Side-chain swaps in an antibody Fv against barrier-to-autointegration factor-like protein

The target was barrier-to-autointegration factor-like protein from Myripristis murdjan.

Target sequence (residues cited without a prefix): MNSSNKHQNFVSKPMEDKAVTDMPGIRGALGKRLQKQGFDKAYMLLGKFVAHKKNTEKFAKWLRETFGASAQQADICTRSLQEWCEIFLSTPTSCLDTTTSRPDTPTSCLDTPTSW

Starting Fv (heavy chain H:, light chain L:, each numbered sequentially): VH: QVQLPESGPRLVKPSETLSLTCSVSGESITIVNYRWTWIRQHPGKGLEWIGNILFSGVTKYSPSLKTRLTISIDTSKNQFYLRLNSATAADTAVYYCARLNRSYDDDEGVSAYMDVWGQGTTVTVSS VL: DIVMTQSPLSLPVTPGEPASISCRSSQSSEDSFLLSIYDWYLQKPGQSPQLLIYLVSKRASGVPDRFSGSGSGTYFTLKISRVEAEDVGVYYCMQHTLSSSTFGQGTKVEIK

Backbone model:
Amino acid sequence: MNSSNKHQNFVSKPMEDKAVTDMPGIRGALGKRLQKQGFDKAYMLLGKFVAHKKNTEKFAKWLRETFGASAQQADICTRSLQEWCEIFLSTPTSCLDTTTSRPDTPTSCLDTPTSW
Amino acid sequence: QVQLPESGPRLVKPSETLSLTCSVSGESITIVNYRWTWIRQHPGKGLEWIGNILFSGVTKYSPSLKTRLTISIDTSKNQFYLRLNSATAADTAVYYCARLNRSYDDDEGVSAYMDVWGQGTTVTVSS
Amino acid sequence: DIVMTQSPLSLPVTPGEPASISCRSSQSSEDSFLLSIYDWYLQKPGQSPQLLIYLVSKRASGVPDRFSGSGSGTYFTLKISRVEAEDVGVYYCMQHTLSSSTFGQGTKVEIK
Repeated sequence: MNSSNKHQNFVSKPMEDKAVTDMPGIRGALGKRLQKQGFDKAYMLLGKFVAHKKNTEKFAKWLRETFGASAQQADICTRSLQEWCEIFLSTPTSCLDTTTSRPDTPTSCLDTPTSW
Repeated sequence: QVQLPESGPRLVKPSETLSLTCSVSGESITIVNYRWTWIRQHPGKGLEWIGNILFSGVTKYSPSLKTRLTISIDTSKNQFYLRLNSATAADTAVYYCARLNRSYDDDEGVSAYMDVWGQGTTVTVSS
Repeated sequence: DIVMTQSPLSLPVTPGEPASISCRSSQSSEDSFLLSIYDWYLQKPGQSPQLLIYLVSKRASGVPDRFSGSGSGTYFTLKISRVEAEDVGVYYCMQHTLSSSTFGQGTKVEIK
């Protein structure tokens, strides 16, 4: 799977039981270091991201300093997690669940924030 | 083939809400790689980024406009919208919609770029 | 807020002459764990803007090879090896962060 297919496949689907090496930016020696420390599933990195309150700088810092991720690996992985969360977990700030909705107001908005 | 026509009133009175529609044709607004962007250009000035929206409804806003700004999306109509409350003469501009394409590549990194633009619509805020 | 500063703001050129436009980000060192994303756009007279360069140095589809981009850190350059009459317009650099995006002021390139 090339890297553009890997990213699209990750962010467009439920996380389920995907391997950590299925995450964009996670391969080679970094994947092995993560697995050695017990991070063998993608949802474990999602859990860590949520534990950092989805703070992208803190998560990227943790990945780089704890596992030796390159700047590019941490950047790709962190942004992919944020995007996955924006698609599957976040409530949009522009979408209001109100009685004042108009015909030109989007009907596909999420109603409530999802906490992890 | 993809087009992003902007539409809405060309004249807005001060203190009223500036409202614009971008109609996406030639593709679905729900493609996961895209964010849908509003940009404006004041007379004789440069481009100013306003904000964007993901098909899920998650928004990003310019800090200078955030308190007056709402961007929304209707995936069933394949449209996204701009609302700017409490309009003043300083909001007079050409307004563009644009498609932000995001691509993540393990070798090349993360890219984000606006590859498709609307033709622009002029909005004047005047008594 | 990030400020993108372009130089020069006005660039009269003779056709066949090279041109160079620079862009500098005010980005602080507190962004050290995530990478910034930089693009270049051209707005020809009477037209909507169009993408020229993304990923610092990648040409968009259909952009001639006389256009090149380079740079690192907070300083980026767009070069035109030999300016043609069709290259006139206003050039904008842009930076994307996770929360917002910012244009430079624009550089007007015109035939003198």

Every structure and binding outcome here was computed, and nothing was measured.

Step 1. Against the target, H:G57I + L:L35Y made for a far worse predicted binder than the starting design, which remained the reference. H:I57, in CDR-H2, reached T91, where glycine had no steady partner. In CDR-L1, L:Y35 kept the leucine's contact with A71 and backbone hydrogen bond to R79, but lost Q72 and D75. The pose shifted, and H:L54 and H:S56 let go of E86. Neither swap could be blamed alone.

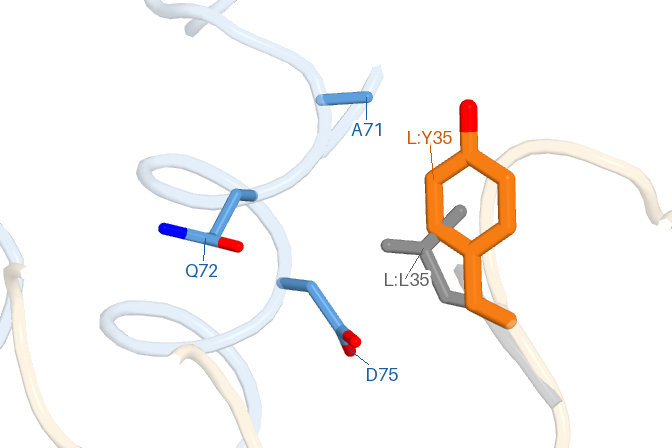
L:L35Y beside target A71, Q72 and D75, with the old side chain gray, the new one orange and target residues blue. Dashes in these pictures mark polar contacts in a single prediction; the text follows the consensus of the predictions, so the two can differ.

Step 2. H:G109K + L:S32N made predicted binding far weaker, and the reference stood. H:G109, in CDR-H3, had grazed Q72 and I76, and lysine only brushed Q72. L:N32 lost the serine's faint contacts with E57 and R64. The pose moved, parting H:Y104 from R79 and H:V32 from V11, which suggested that at least one site needed a small residue.

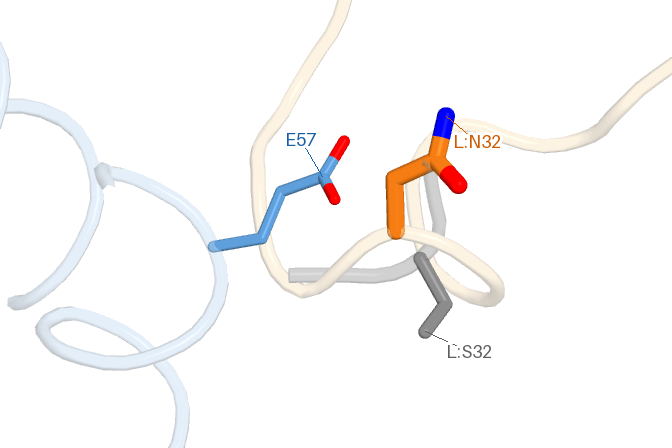
L:S32N near target E57.

Step 3. With H:V58R + L:F33S, engagement with the target was expected to be impaired, and both were dropped. H:R58 lay against E86 as valine had, forming no salt bridge despite its opposite charge. L:F33 had covered A60, K61 and R64; serine gained a backbone hydrogen bond to E57 but no longer reached R64. Losing the ring's broad surface may have contributed.

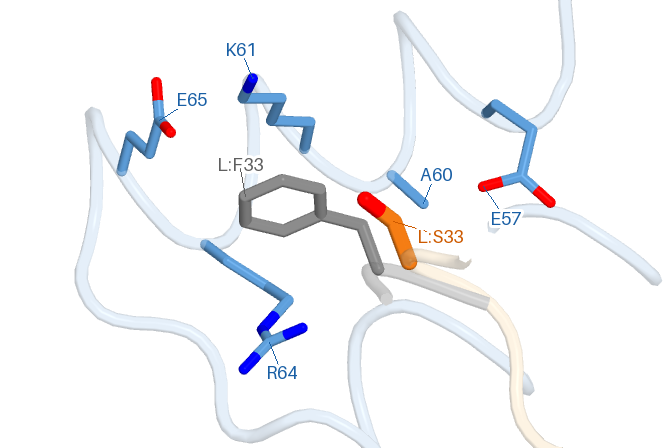
L:F33S with target E57, A60, K61, R64 and E65.

Step 4. Introduced into the reference, L:F33Y + L:L34M was an improvement for predicted binding, and this design became the new reference. L:Y33 still rested on K61 and R64, though not A60, and added a hydrogen bond to E65 and a backbone one to E57. L:M34 kept the leucine's contacts with T56, D75 and T78 while giving up E57 and A60. A hydroxyl on the ring plausibly suited this charged helix, although the swaps were not tested apart.

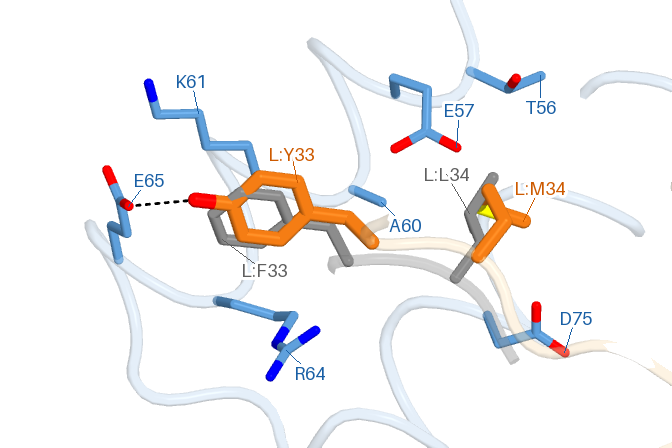
L:F33Y + L:L34M among target T56, E57, A60, K61, R64, E65 and D75.

Step 5. H:R102Y + L:M34F left the Fv about as good a binder in the prediction, so the reference was kept. In CDR-H3, H:Y102 stayed against E83 but traded the arginine's salt bridge there for a hydrogen bond to R79. L:F34 added E57 and A60 to the methionine's contacts. Elsewhere, H:R35 switched its salt bridge from E86 to E83, and H:V110 left I76. Gains and losses may have cancelled.

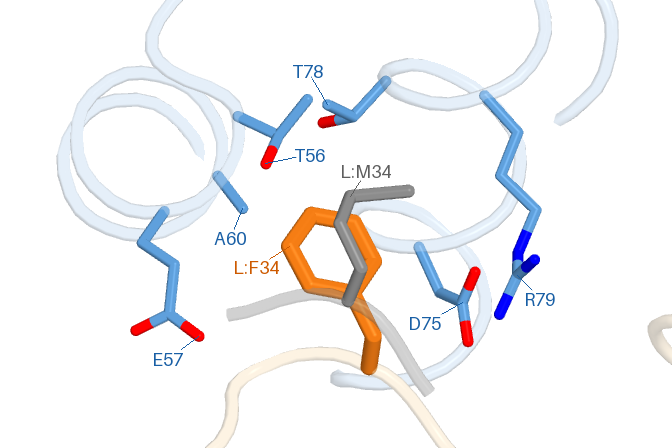
L:M34F with target T56, E57, A60, D75, T78 and R79.

Step 6. H:L54H + H:V58R weakened modelled binding and was not carried forward. H:H54 touched I87 in place of the leucine's E86, and H:R58 again met E86 without pairing charges. H:F55 and H:V32 came away from I87, and H:S56 lost its hydrogen bond to the E86 backbone. The hold on this helix end seemed to have loosened.

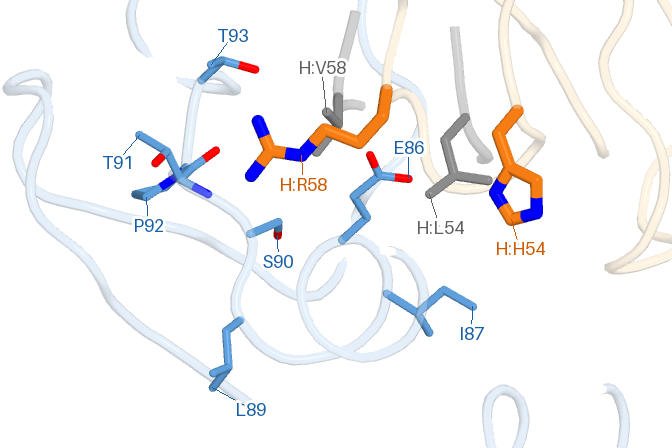
H:L54H + H:V58R near target E86, I87 and L89 through T93.

Step 7. Against the target, H:N33R + L:L35Y made for an essentially unchanged predicted binder, and the reference stayed. In CDR-H1, H:R33 only skimmed Q8, to which asparagine had hydrogen-bonded. L:Y35 kept A71, D75 and both backbone hydrogen bonds, to D75 and R79, and added Q72. Tyrosine thus appeared tolerable here, casting suspicion on H:G57I in step 1, though the reference had since changed.

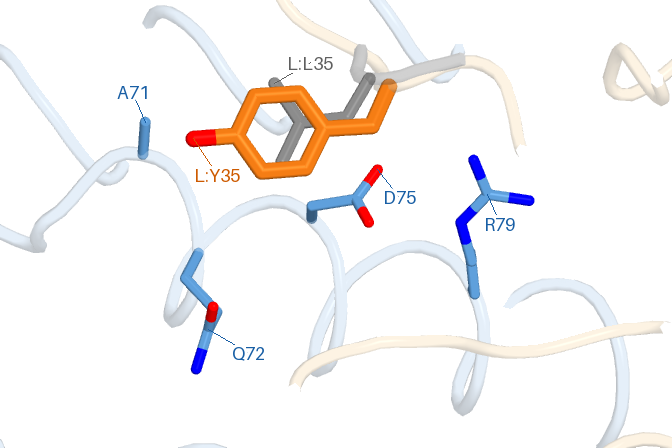
L:L35Y with target A71, Q72, D75 and R79.

Step 8. H:R102N + L:M34Y made computed binding much weaker and was discarded. H:N102 gave up E83, including the salt bridge, and scarcely reached target H7. L:Y34 held D75 but lost T56 and T78, while neighboring L:S32 and L:Y33 lost hydrogen bonds to E57, and L:Y33 also to E65. Since phenylalanine had fitted in step 5, the extra hydroxyl may have unsettled the loop.

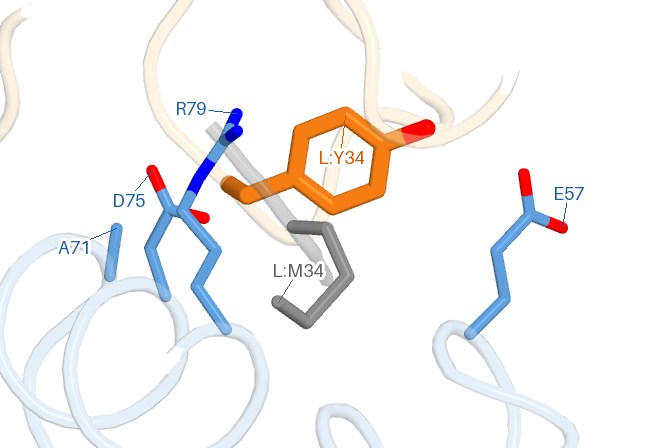
L:M34Y with target E57, A71, D75 and R79, the old binder laid onto the new pose.

Step 9. With H:S56V + H:E108R, engagement was predicted to be roughly preserved, and the reference was retained. H:V56, lacking a hydroxyl, lost the hydrogen bond to the E86 backbone, and H:F55 slipped off I87. H:R108 was as marginal a neighbor of Q72 as glutamate had been. Neither lost contact looked indispensable.

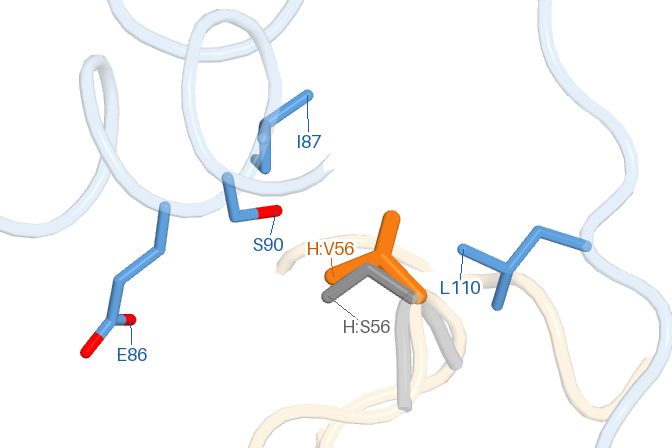
H:S56V with target E86, I87, S90 and L110, the old binder superposed on the new pose.

Step 10. Introduced into the reference, L:M34E + L:L35I was a large setback for predicted binding and was set aside. L:E34 formed a salt bridge with R79 but abandoned T56, D75 and T78. L:I35 kept both backbone hydrogen bonds while leaning on Q72 instead of A71 and D75. The pose shifted, and L:Y33 lost R64. A carboxylate was probably ill suited to the methionine's place beside acidic D75.

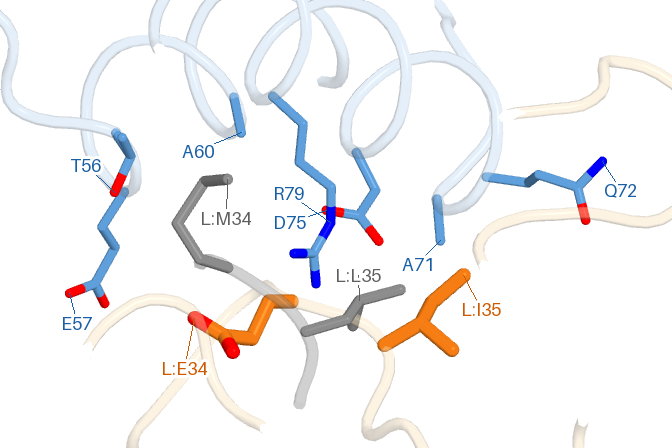
L:M34E + L:L35I among target T56, E57, A60, A71, Q72, D75 and R79.

Step 11. H:V58S + H:R102E left the Fv a stronger predicted binder, and both swaps entered the reference. H:S58 stayed against E86 and added a hydrogen bond that valine's side chain could not offer. H:E102 replaced the salt bridge to E83 with a nearby like charge, ordinarily a penalty. The new bond and H:Y104 settling onto S80 may have outweighed this, but the contacts showed no direct benefit from the glutamate.

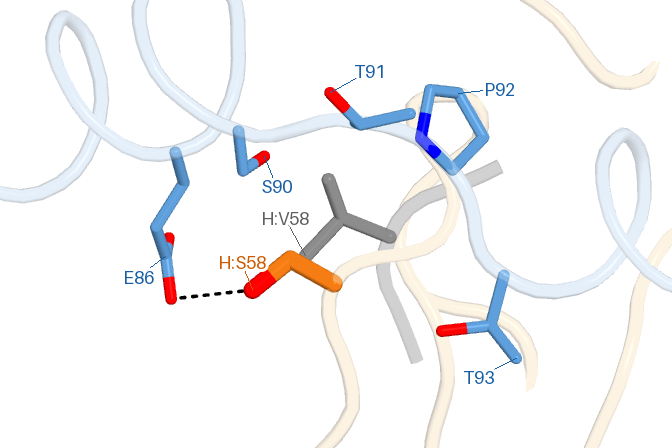
H:V58S near target E86 and S90 through T93.

Step 12. H:K60R + H:Y104D sharply weakened predicted binding, leaving the reference in place. H:K60 had merely brushed E86, whereas H:Y104 had nestled against target H7, R79 and S80 and hydrogen-bonded to E83. The variant could not be placed reliably, so its contacts were unknown. Replacing that ring with a short acid near E83 seemed the likelier cause.

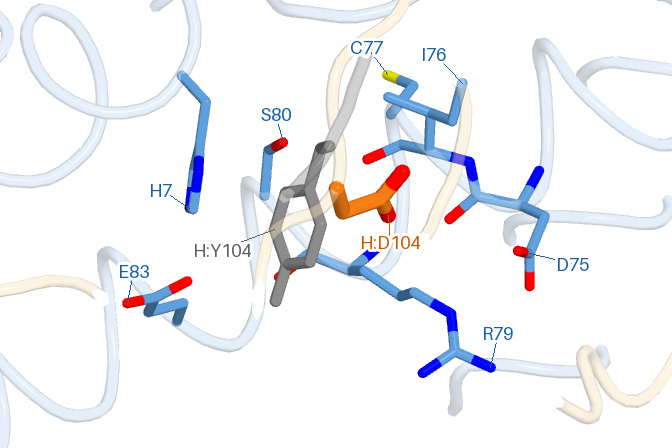
H:Y104D with target H7, D75, I76, C77, R79, S80 and E83, the variant laid onto the earlier design's pose.

Step 13. Against the target, H:I31P + L:L98I made for a better predicted binder, which became the reference. Neither H:I31 nor H:P31 touched the target steadily, and L:I98, in CDR-L3, met T56, R79 and Q82 just as leucine had. H:V32 regained I87, while H:N33 lost its hydrogen bond to Q8. The contacts did not clearly explain the gain; proline may have stiffened CDR-H1.

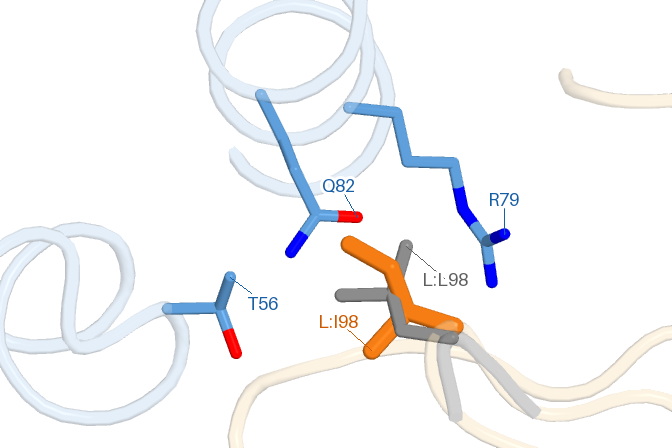
L:L98I with target T56, R79 and Q82.

Step 14. H:L54M + H:G109R made modelled binding weaker and was not adopted. H:M54 kept the leucine's contacts with E86 and I87, and H:R109, like glycine, only grazed Q72 and I76. Yet the pose moved, breaking the hydrogen bond from H:S58 to E86 and lifting H:Y104 off S80. As in step 2, a long basic residue replacing glycine may have disturbed CDR-H3.

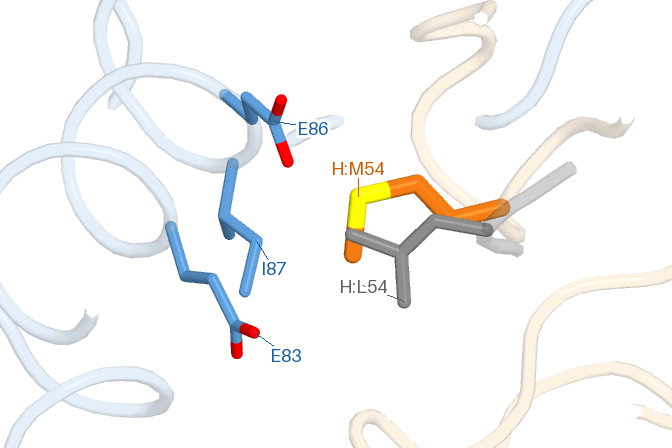
H:L54M beside target E83, E86 and I87.

Step 15. With H:Y104P + L:Y33D, engagement was expected to be severely impaired, and the reference held. The swaps removed the ring that met target H7, R79, S80 and E83, along with the one that met A60, K61, R64 and E65. No trustworthy pose emerged from which to read new contacts. Losing two aromatic anchors was the probable explanation.

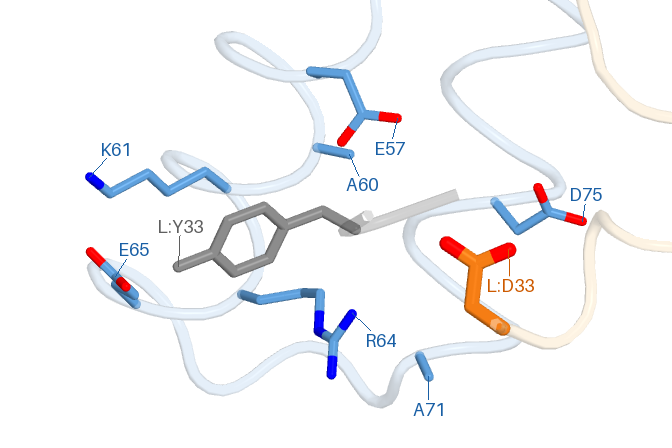
L:Y33D with target E57, A60, K61, R64, E65, A71 and D75, the variant superposed on the earlier design's pose.

The best design was the reference from step 13, carrying H:I31P + H:V58S + H:R102E + L:F33Y + L:L34M + L:L98I. It was predicted to bind far better than the start, with a confidently modelled interface.

Final sequence: VH: QVQLPESGPRLVKPSETLSLTCSVSGESITPVNYRWTWIRQHPGKGLEWIGNILFSGSTKYSPSLKTRLTISIDTSKNQFYLRLNSATAADTAVYYCARLNESYDDDEGVSAYMDVWGQGTTVTVSS VL: DIVMTQSPLSLPVTPGEPASISCRSSQSSEDSYMLSIYDWYLQKPGQSPQLLIYLVSKRASGVPDRFSGSGSGTYFTLKISRVEAEDVGVYYCMQHTISSSTFGQGTKVEIK

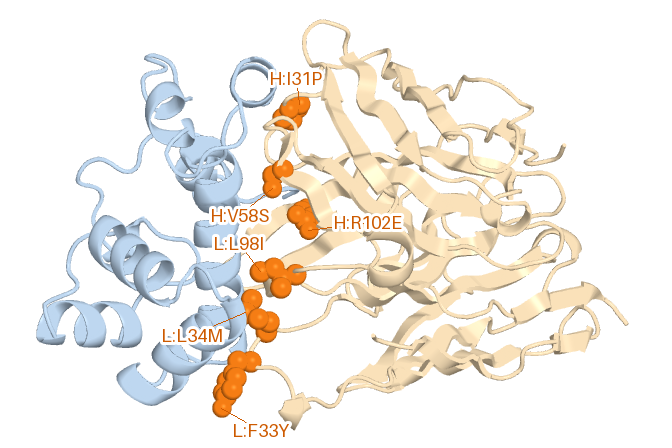
The whole final complex, with the target pale blue, the binder pale orange and side chains that differ from the start as orange spheres.

Because swaps came in pairs, preferences at single positions remained inferences. The predictions favored tyrosines at H:104 and L:33, each combining ring packing with a hydrogen bond to a glutamate, E83 and E65 respectively. They favored nonpolar methionine or phenylalanine at L:34 against T56, D75 and T78, an L:35 backbone bonded to D75 and R79, and an aliphatic residue at L:98. Around E86 and I87, the favored arrangement combined a small hydrogen-bonding residue at H:58, the H:R35 salt bridge, and nonpolar H:V32, H:L54 and H:F55. H:D106 and H:D107 paired with K6 and R27, and H:V110 rested on I76 and R79, though these three were never varied. The H:102 salt bridge appeared dispensable. The predictions disfavored designs that removed either anchoring ring, put glutamate or tyrosine at L:34, placed arginine at H:58, exchanged H:L54 for histidine or methionine, or replaced H:G57 or H:G109 with a bulky residue.